Biochemist: Which surface does this nanobody cover on its target, an Hsp20/alpha crystallin family protein from unclassified Halobacteriales?

The target is: MTDGGAEAVDVHEYDDEIRVVADVPGTSRDRIDVRCDGRAVAIRADRDGPPFVARVDLPAYVDDGSGELQFNNGVLEVTFDRDTDPANIGFH

The starting binder is: QVQLQESGGGLVQAGGSLRLSCAASGNIDDDWNVGWYRQAPGKEREFVAGIQSTITSYADSVKGRFTISRDNAKNTVYLQMNSLKPEDTAVYYCAARLWESREVYWGQGTQVTVSS

Here is the predicted structure of the unmutated complex.
Amino acid sequence: MTDGGAEAVDVHEYDDEIRVVADVPGTSRDRIDVRCDGRAVAIRADRDGPPFVARVDLPAYVDDGSGELQFNNGVLEVTFDRDTDPANIGFH
Amino acid sequence: QVQLQESGGGLVQAGGSLRLSCAASGNIDDDWNVGWYRQAPGKEREFVAGIQSTITSYADSVKGRFTISRDNAKNTVYLQMNSLKPEDTAVYYCAARLWESREVYWGQGTQVTVSS
């Protein structure tokens, strides 16, 4: 449930990937910034008025070098491959 | 204060390939969002490809044909353009923006012309 200014971010977990989905209306792709450190995603989008700002912890580690971003019709989608390397699990 | 210089444009036959380079005068590392945009005569400038830290994105019209990459050691971002089509003809611009900054730095553009 979102109130009148909160921006919802949904995280979907699959066997081989994690998908982050956010509604970011009133902006364009060139004004969207996304960053991932392997365990959390930060999203910032400039728009008229306050920027969209969100940070979400991921349910599993990801290969942050695998990230792909799509932005269509005000919906931002970023997908990552799950990181299955044992050296990265649980120690970040 | 970053200055951007595009290179690698030119004339190529349909089906061919070109590699564009965007060289920066200052340090452009993973904190910088860099994108390629293009503008054909009489059309609005459109997004082509971007790299934000390690996350890449592509316009639907170029997916599978274009690849963006970053070489931090050279402060350069590349756009590899394969399977070029006449509709890819445009001036290609590089733009860079630091995370959380509203300031966008633009290059002067490089012409890409794809003949049928």
């Amino acid at each position: 449930m979102t109130d009148g200014g909160a921006e919802a971010v949904d995280v979907h977990e699959y066997d081989d990937e994690i998908r982050v989905v956010a509604d970011v209306p009133g902006t364009s792709r060139d004004r969207i910034d996304v960053r991932c450190d392997g365990r959390a995603v930060a999203i910032r989008a400039d728009r008229d008025g306050p920027p969209f700002v969100a940070r979400v912890d991921l349910p599993a580690y990801v290969d942050d070098g695998s990230g792909e971003l799509q932005f269509n019709n005000g919906v931002l989608e970023v997908t990552f491959d799950r990181d299955t390397d044992p050296a990265n699990i649980g120690f970040h | 204060q970053v200055q951007l210089q595009e290179s690698g444009g030119g004339l190529v036959q349909a089906g061919g390939s070109l590699r564009l380079s965007c060289a920066a005068s200052g340090n452009i590392d993973d904190d910088w969002n860099v994108g390629w945009y293009r503008q054909a005569p009489g059309k609005e400038r459109e997004f082509v490809a971007g790299i934000q830290s390690t996350i890449t994105s592509y316009a639907d019209s170029v997916k599978g044909r274009f690849t963006i990459s970053r070489d931090n050691a050279k402060n350069t971002v590349y756009l590899q353009m394969n399977s070029l089509k006449p509709e890819d003809t445009a001036v290609y611009y590089c733009a860079a923006r630091l995370w959380e900054s509203r300031e966008v730095y633009w290059g002067q553009g490089t012409q890409v012309t794809v003949s049928s």

Structural biologist: It covers the target strand from Ile32 to Cys36, the loop before it, the area around Arg44, and the stretch from Asp64 to Gln70, with Val78 and Phe80 nearby. Numbering runs sequentially along each chain, without an antibody scheme. All structures and effects on binding here are a model's presumably reasonable guesses, not measurements.

Biochemist: Taking the starting design as the reference, does the binder's T56K variant bind more tightly?

Structural biologist: Yes, it is predicted to, and it becomes the reference. In CDR2, threonine and lysine make the same backbone hydrogen bonds with target Gly67 and Leu69, so local contacts don't explain the gain. Elsewhere, binder Arg102 gains a salt bridge to target Asp46, while binder Arg97 stops resting against target Arg31.

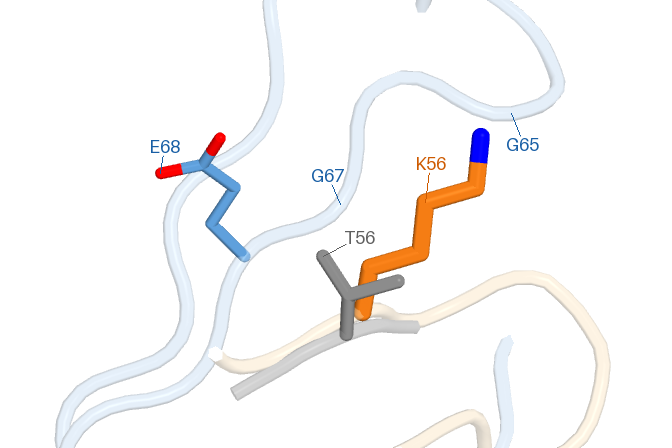
T56K near target Gly65, Gly67 and Glu68, with the old side chain gray, the new one orange and target residues blue. These views use one predicted model apiece and draw its polar contacts as dashes; only those that persist from model to model count as bonds in the text.

Biochemist: How does I55L rate: better binder, worse or equivalent?

Structural biologist: Worse, by prediction, so Ile55 stays. This CDR2 residue nestles against hydrophobic target Val34, Val78 and Phe80. Leucine keeps those contacts but loses target Arg35 and Glu68. It is the same size but branches farther from the backbone, which suggests that shape matters here.

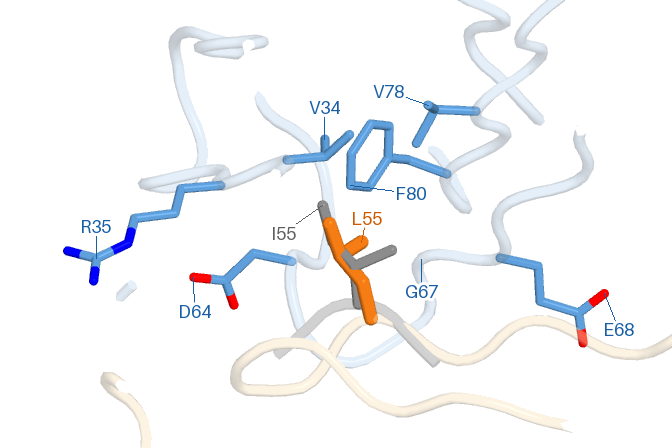
I55L among target Val34, Arg35, Glu68, Val78 and Phe80.

Biochemist: Does K56I with R102A improve binding, or is it a liability?

Structural biologist: It's a predicted liability, and the reference stands. The model cannot place this binder reliably. Alanine cannot make the salt bridge from CDR3 Arg102 to target Asp46, and isoleucine changes a residue whose backbone pairs with the target. Either could be responsible.

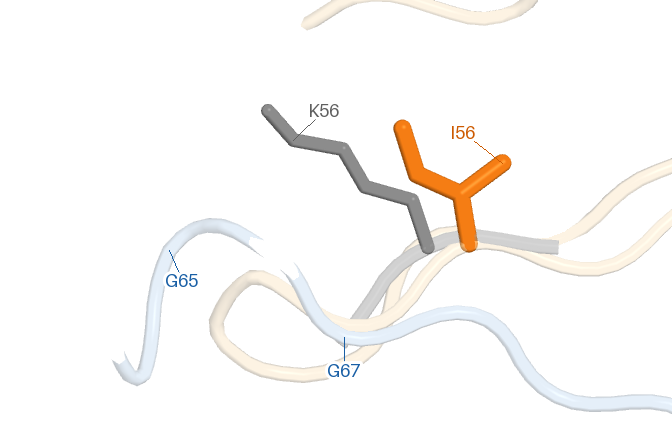
K56I beside target Gly65 and Gly67.

Biochemist: Is E100Y likely to harm binding?

Structural biologist: Yes, harm is expected, so it is dropped. Glu100 in CDR3 lies against target Arg44 and makes a backbone hydrogen bond to target Asp33. Tyrosine finds no lasting contact, and binder Trp99 loses target Val34 and Ala42. A bulky, neutral ring may fit poorly here and unsettle its neighbor.

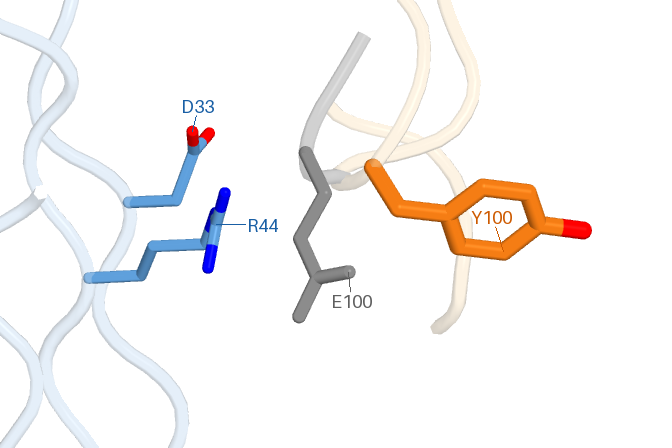
E100Y beside target Asp33 and Arg44.

Biochemist: Is the interaction likely to be reinforced by K56G?

Structural biologist: No, the prediction is that it's undermined, and Lys56 stays. The backbone bonds to target Gly67 and Leu69 survive, but glycine's flexibility may make that pairing costlier to hold. Binder Arg102 also comes close to target Arg31, a possible repulsion.

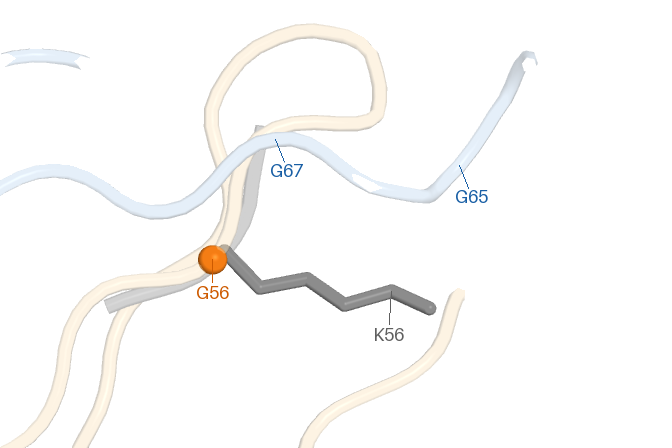
K56G beside target Gly65 and Gly67.

Biochemist: Does the Q52F design bind more tightly than the reference?

Structural biologist: Yes, computed binding is tighter, and Phe52 is carried forward. Gln52 in CDR2 hydrogen-bonds to the backbone of target Ile32 and Val34 and touches Asp33. Phenylalanine gives up those bonds and lies across target Asp33, Val34 and Arg35. Binder Asn33 and Ser57 gain hydrogen bonds to the target backbone at Ile32 and Leu69 respectively, while binder Ile55 and Trp99 lose some packing. The ring's coverage and the new bonds plausibly outweigh the losses.

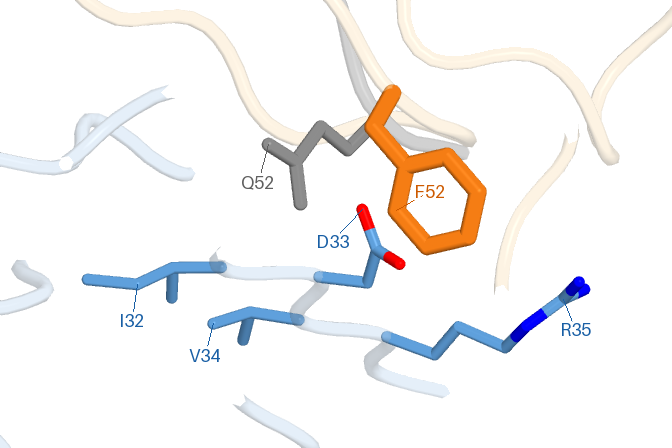
Q52F along target Ile32, Asp33, Val34 and Arg35.

Biochemist: Is E100D better, worse or equivalent?

Structural biologist: Better in the prediction, and it joins the reference. Binder Glu100 rests against target Arg44, whereas the shorter aspartate keeps the negative charge but only grazes it. That reduced contact doesn't explain the improvement.

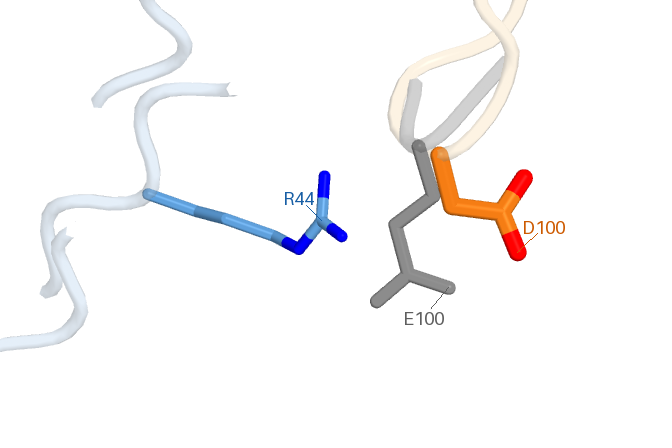
E100D next to target Arg44.

Biochemist: Is Y58E an improvement or a liability?

Structural biologist: A liability, as modelled, so Tyr58 remains. In the reference this CDR2 tyrosine leans on target Glu68, while glutamate merely brushes target Arg29 and Leu69. Losing the ring and adding negative charge near an acidic residue could both hurt.

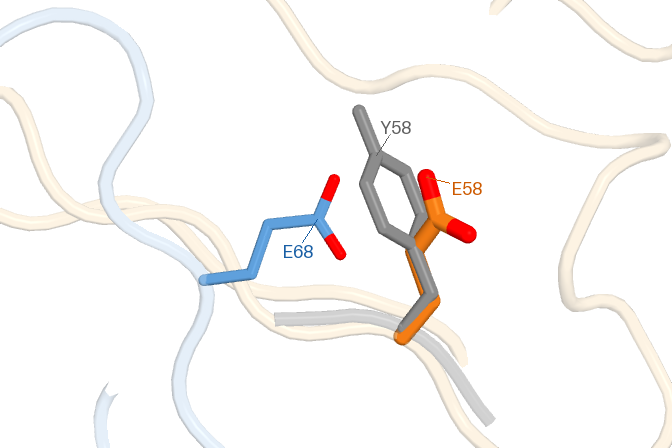
Y58E next to target Glu68.

Biochemist: Are the binder substitutions D30N and S57P likely to be harmful together?

Structural biologist: Yes, predicted binding is far worse, and neither is kept. No dependable pose emerges. In the reference, CDR1 Asp30 hardly reaches target Arg35, while CDR2 Ser57 hydrogen-bonds to target Arg29 and the backbone of target Leu69. Proline removes the hydroxyl and constrains the backbone, making it a natural suspect, but this design cannot separate the two substitutions.

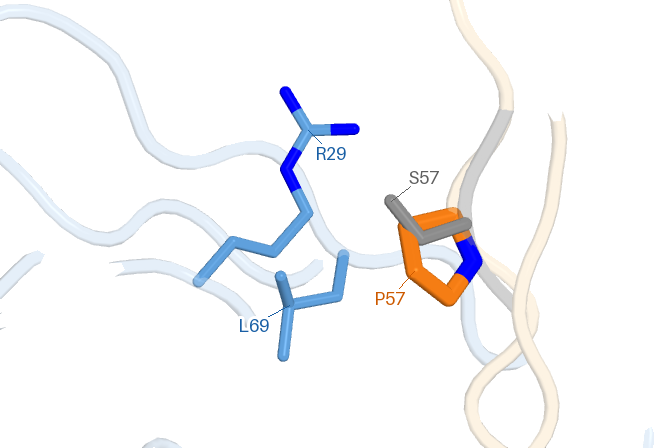
S57P laid onto the earlier design's pose, near target Arg29 and Leu69.

Biochemist: Would D100G reinforce the interaction?

Structural biologist: No, it is expected to weaken it, so Asp100 stays. Aspartate skims target Arg44, and glycine makes only faint contact with target Asp33, Arg44 and Asp46. Binder Lys63 gains a salt bridge to target Glu68 and binder Trp99 regains target Asp33, so contacts alone don't explain the decline. Lost charge or a looser CDR3 might.

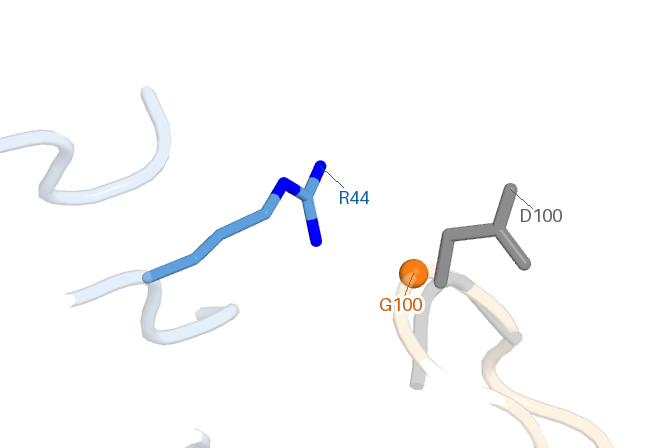
D100G next to target Arg44.

Biochemist: Does the binder hold more tightly with D31V?

Structural biologist: No, modelled binding is much weaker, and the reference is unchanged. Asp31 in CDR1 forms a salt bridge with target Arg35; with valine, the binder's placement becomes uncertain. A nonpolar side chain presumably leaves that arginine without a polar partner.

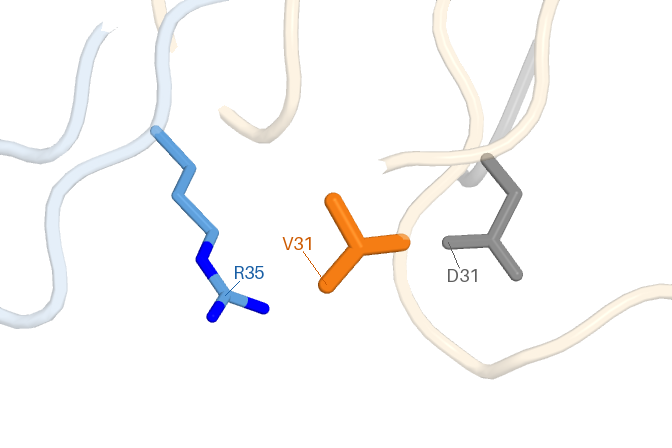
D31V facing target Arg35.

Biochemist: How would you evaluate T54I: better, worse or equivalent?

Structural biologist: Far worse, by prediction, so Thr54 stays. This CDR2 threonine hydrogen-bonds to the backbone of target Asp64, in a helical segment. The isoleucine design has no trustworthy pose, so I can only infer that trading a hydroxyl for hydrocarbon bulk removes an anchor or crowds the site.

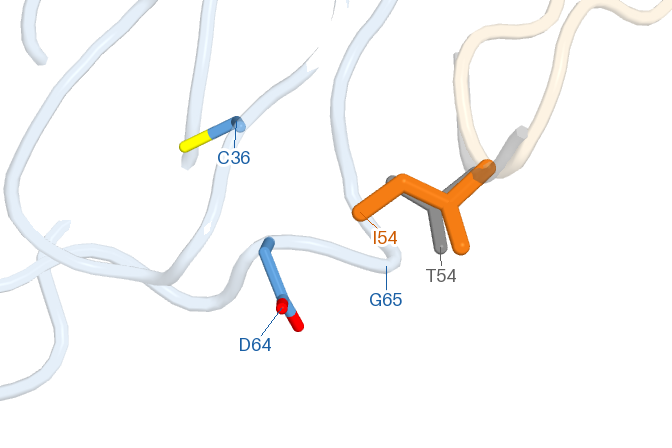
T54I laid onto the earlier design's pose, near target Cys36, Asp64 and Gly65.

Biochemist: Does N33F help binding, or is it a liability?

Structural biologist: It's a large predicted liability and is set aside. Asn33 in CDR1 hydrogen-bonds to target Asp33 and the backbone of target Ile32. Phenylalanine sits against target Asp30 instead. Its ring cannot supply those bonds, and the new contact is apparently poor compensation.

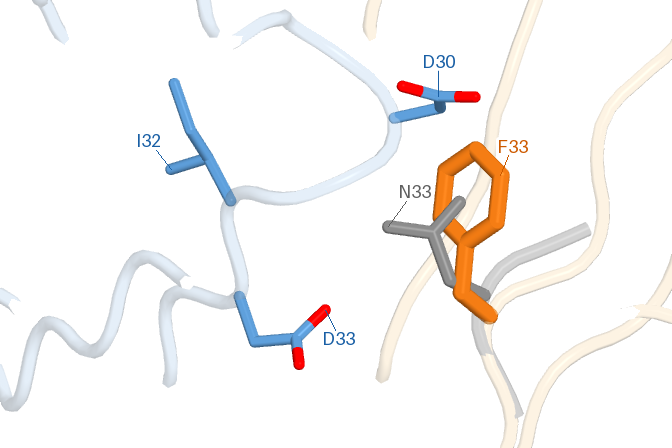
N33F near target Asp30, Ile32 and Asp33.

Biochemist: Is D31N combined with I55V likely to be harmful?

Structural biologist: No, it is predicted to be beneficial, and both enter the reference. Binder Asn31 replaces the salt bridge to target Arg35 with a hydrogen bond, suggesting that a neutral polar partner can suffice. The smaller Val55 keeps target Val34, Leu69 and Phe80 but loses Gly67 and Val78; like isoleucine, it branches close to the backbone. Binder Lys56 also gains a hydrogen bond to the backbone of target Gly65. Neither substitution can be credited alone.

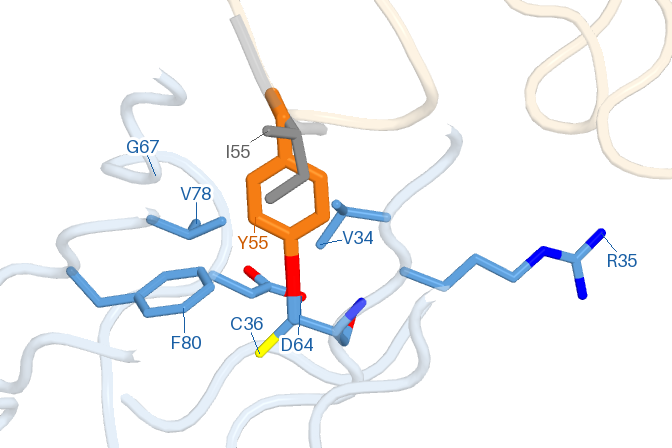
I55Y among target Val34, Gly67, Val78 and Phe80.



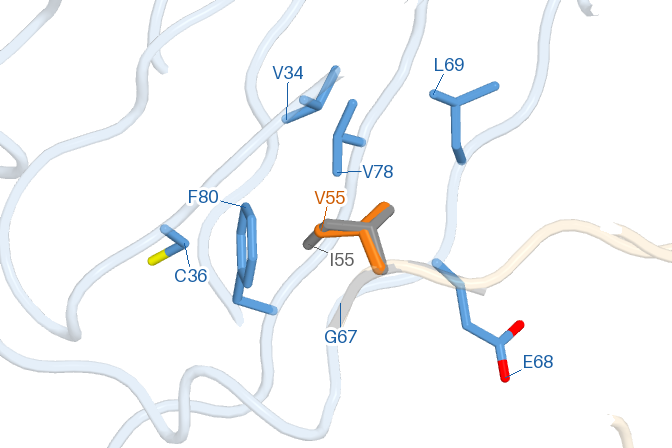
I55V among target Val34, Gly67, Leu69, Val78 and Phe80.

Biochemist: The I55Y design comes just before that pair, and is compared with the reference that still has Asp31 and Ile55. Does it reinforce the interaction?

Structural biologist: No, it is predicted to undermine it badly, and is not carried forward. Binder Ile55 fits against target Val34, Gly67, Leu69, Val78 and Phe80. Tyrosine is probably too large for that mostly hydrophobic space, though the model settles on no arrangement that could confirm it.

Biochemist: Returning to the reference with Asn31 and Val55, is the interaction likely to be reinforced by F52I with Y58S?

Structural biologist: No, computed binding is far weaker, and neither is kept. Both remove CDR2 rings: Phe52 covers target Asp33 to Arg35, and Tyr58 meets target Glu68. Lost packing is a plausible cause, but the binder cannot be placed reliably, and each substitution's share is unknown.

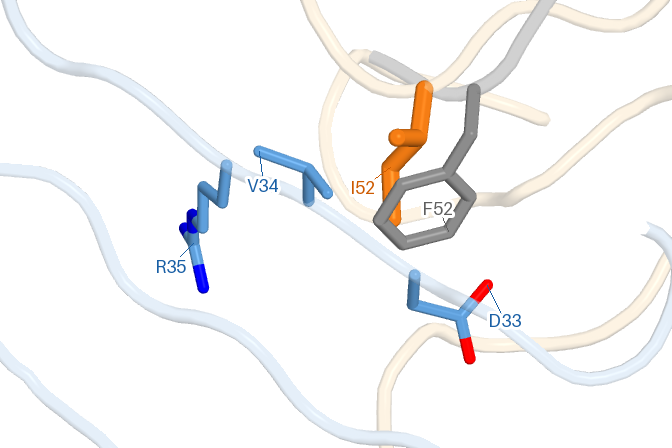
F52I along target Asp33, Val34 and Arg35.

Biochemist: Which design is best overall?

Structural biologist: The one carrying D31N, Q52F, I55V, T56K and E100D. It is predicted to bind far better than the start, with a confidently modelled interface.

Its sequence is: QVQLQESGGGLVQAGGSLRLSCAASGNIDDNWNVGWYRQAPGKEREFVAGIFSTVKSYADSVKGRFTISRDNAKNTVYLQMNSLKPEDTAVYYCAARLWDSREVYWGQGTQVTVSS

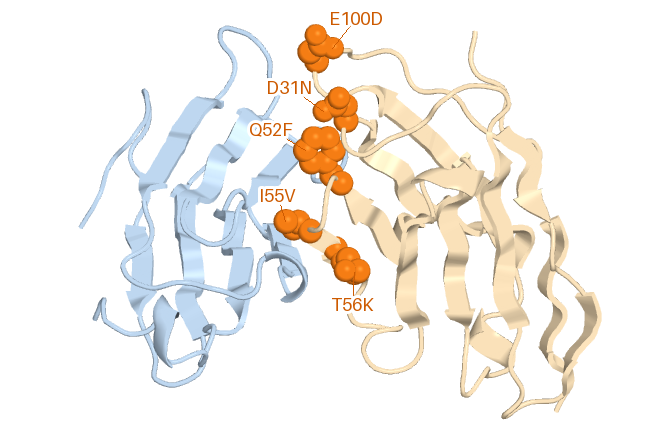
The whole final complex, with the target pale blue, the binder pale orange and side chains that differ from the start as orange spheres.

Biochemist: What does this target want from a binder?

Structural biologist: The predictions favor a closely fitted CDR2: an aromatic ring at 52 over target Asp33 to Arg35, and a compact, beta-branched hydrophobic residue at 55 against target Val34, Leu69 and Phe80. Binder Thr54 and Ser57 supply hydrogen bonds, Lys56 pairs through its backbone, and Tyr58 covers target Glu68.

In CDR1, they favor polar side chains at 31 and 33, facing target Arg35 and Asp33. In CDR3, aspartate does best of the residues tried at 100, while binder Arg97 and Arg102 form salt bridges with target Asp33 and Asp46, and binder Trp99 lies against target Arg44.

They argue against hydrophobic replacements at binder positions 31, 33 and 54, leucine or tyrosine at 55, glycine at 56 or 100, glutamate at 58 and tyrosine at 100. Proline at 57, alanine at 102, isoleucine at 52 or 56, serine at 58 and asparagine at 30 also call for caution, although each appears only alongside another substitution.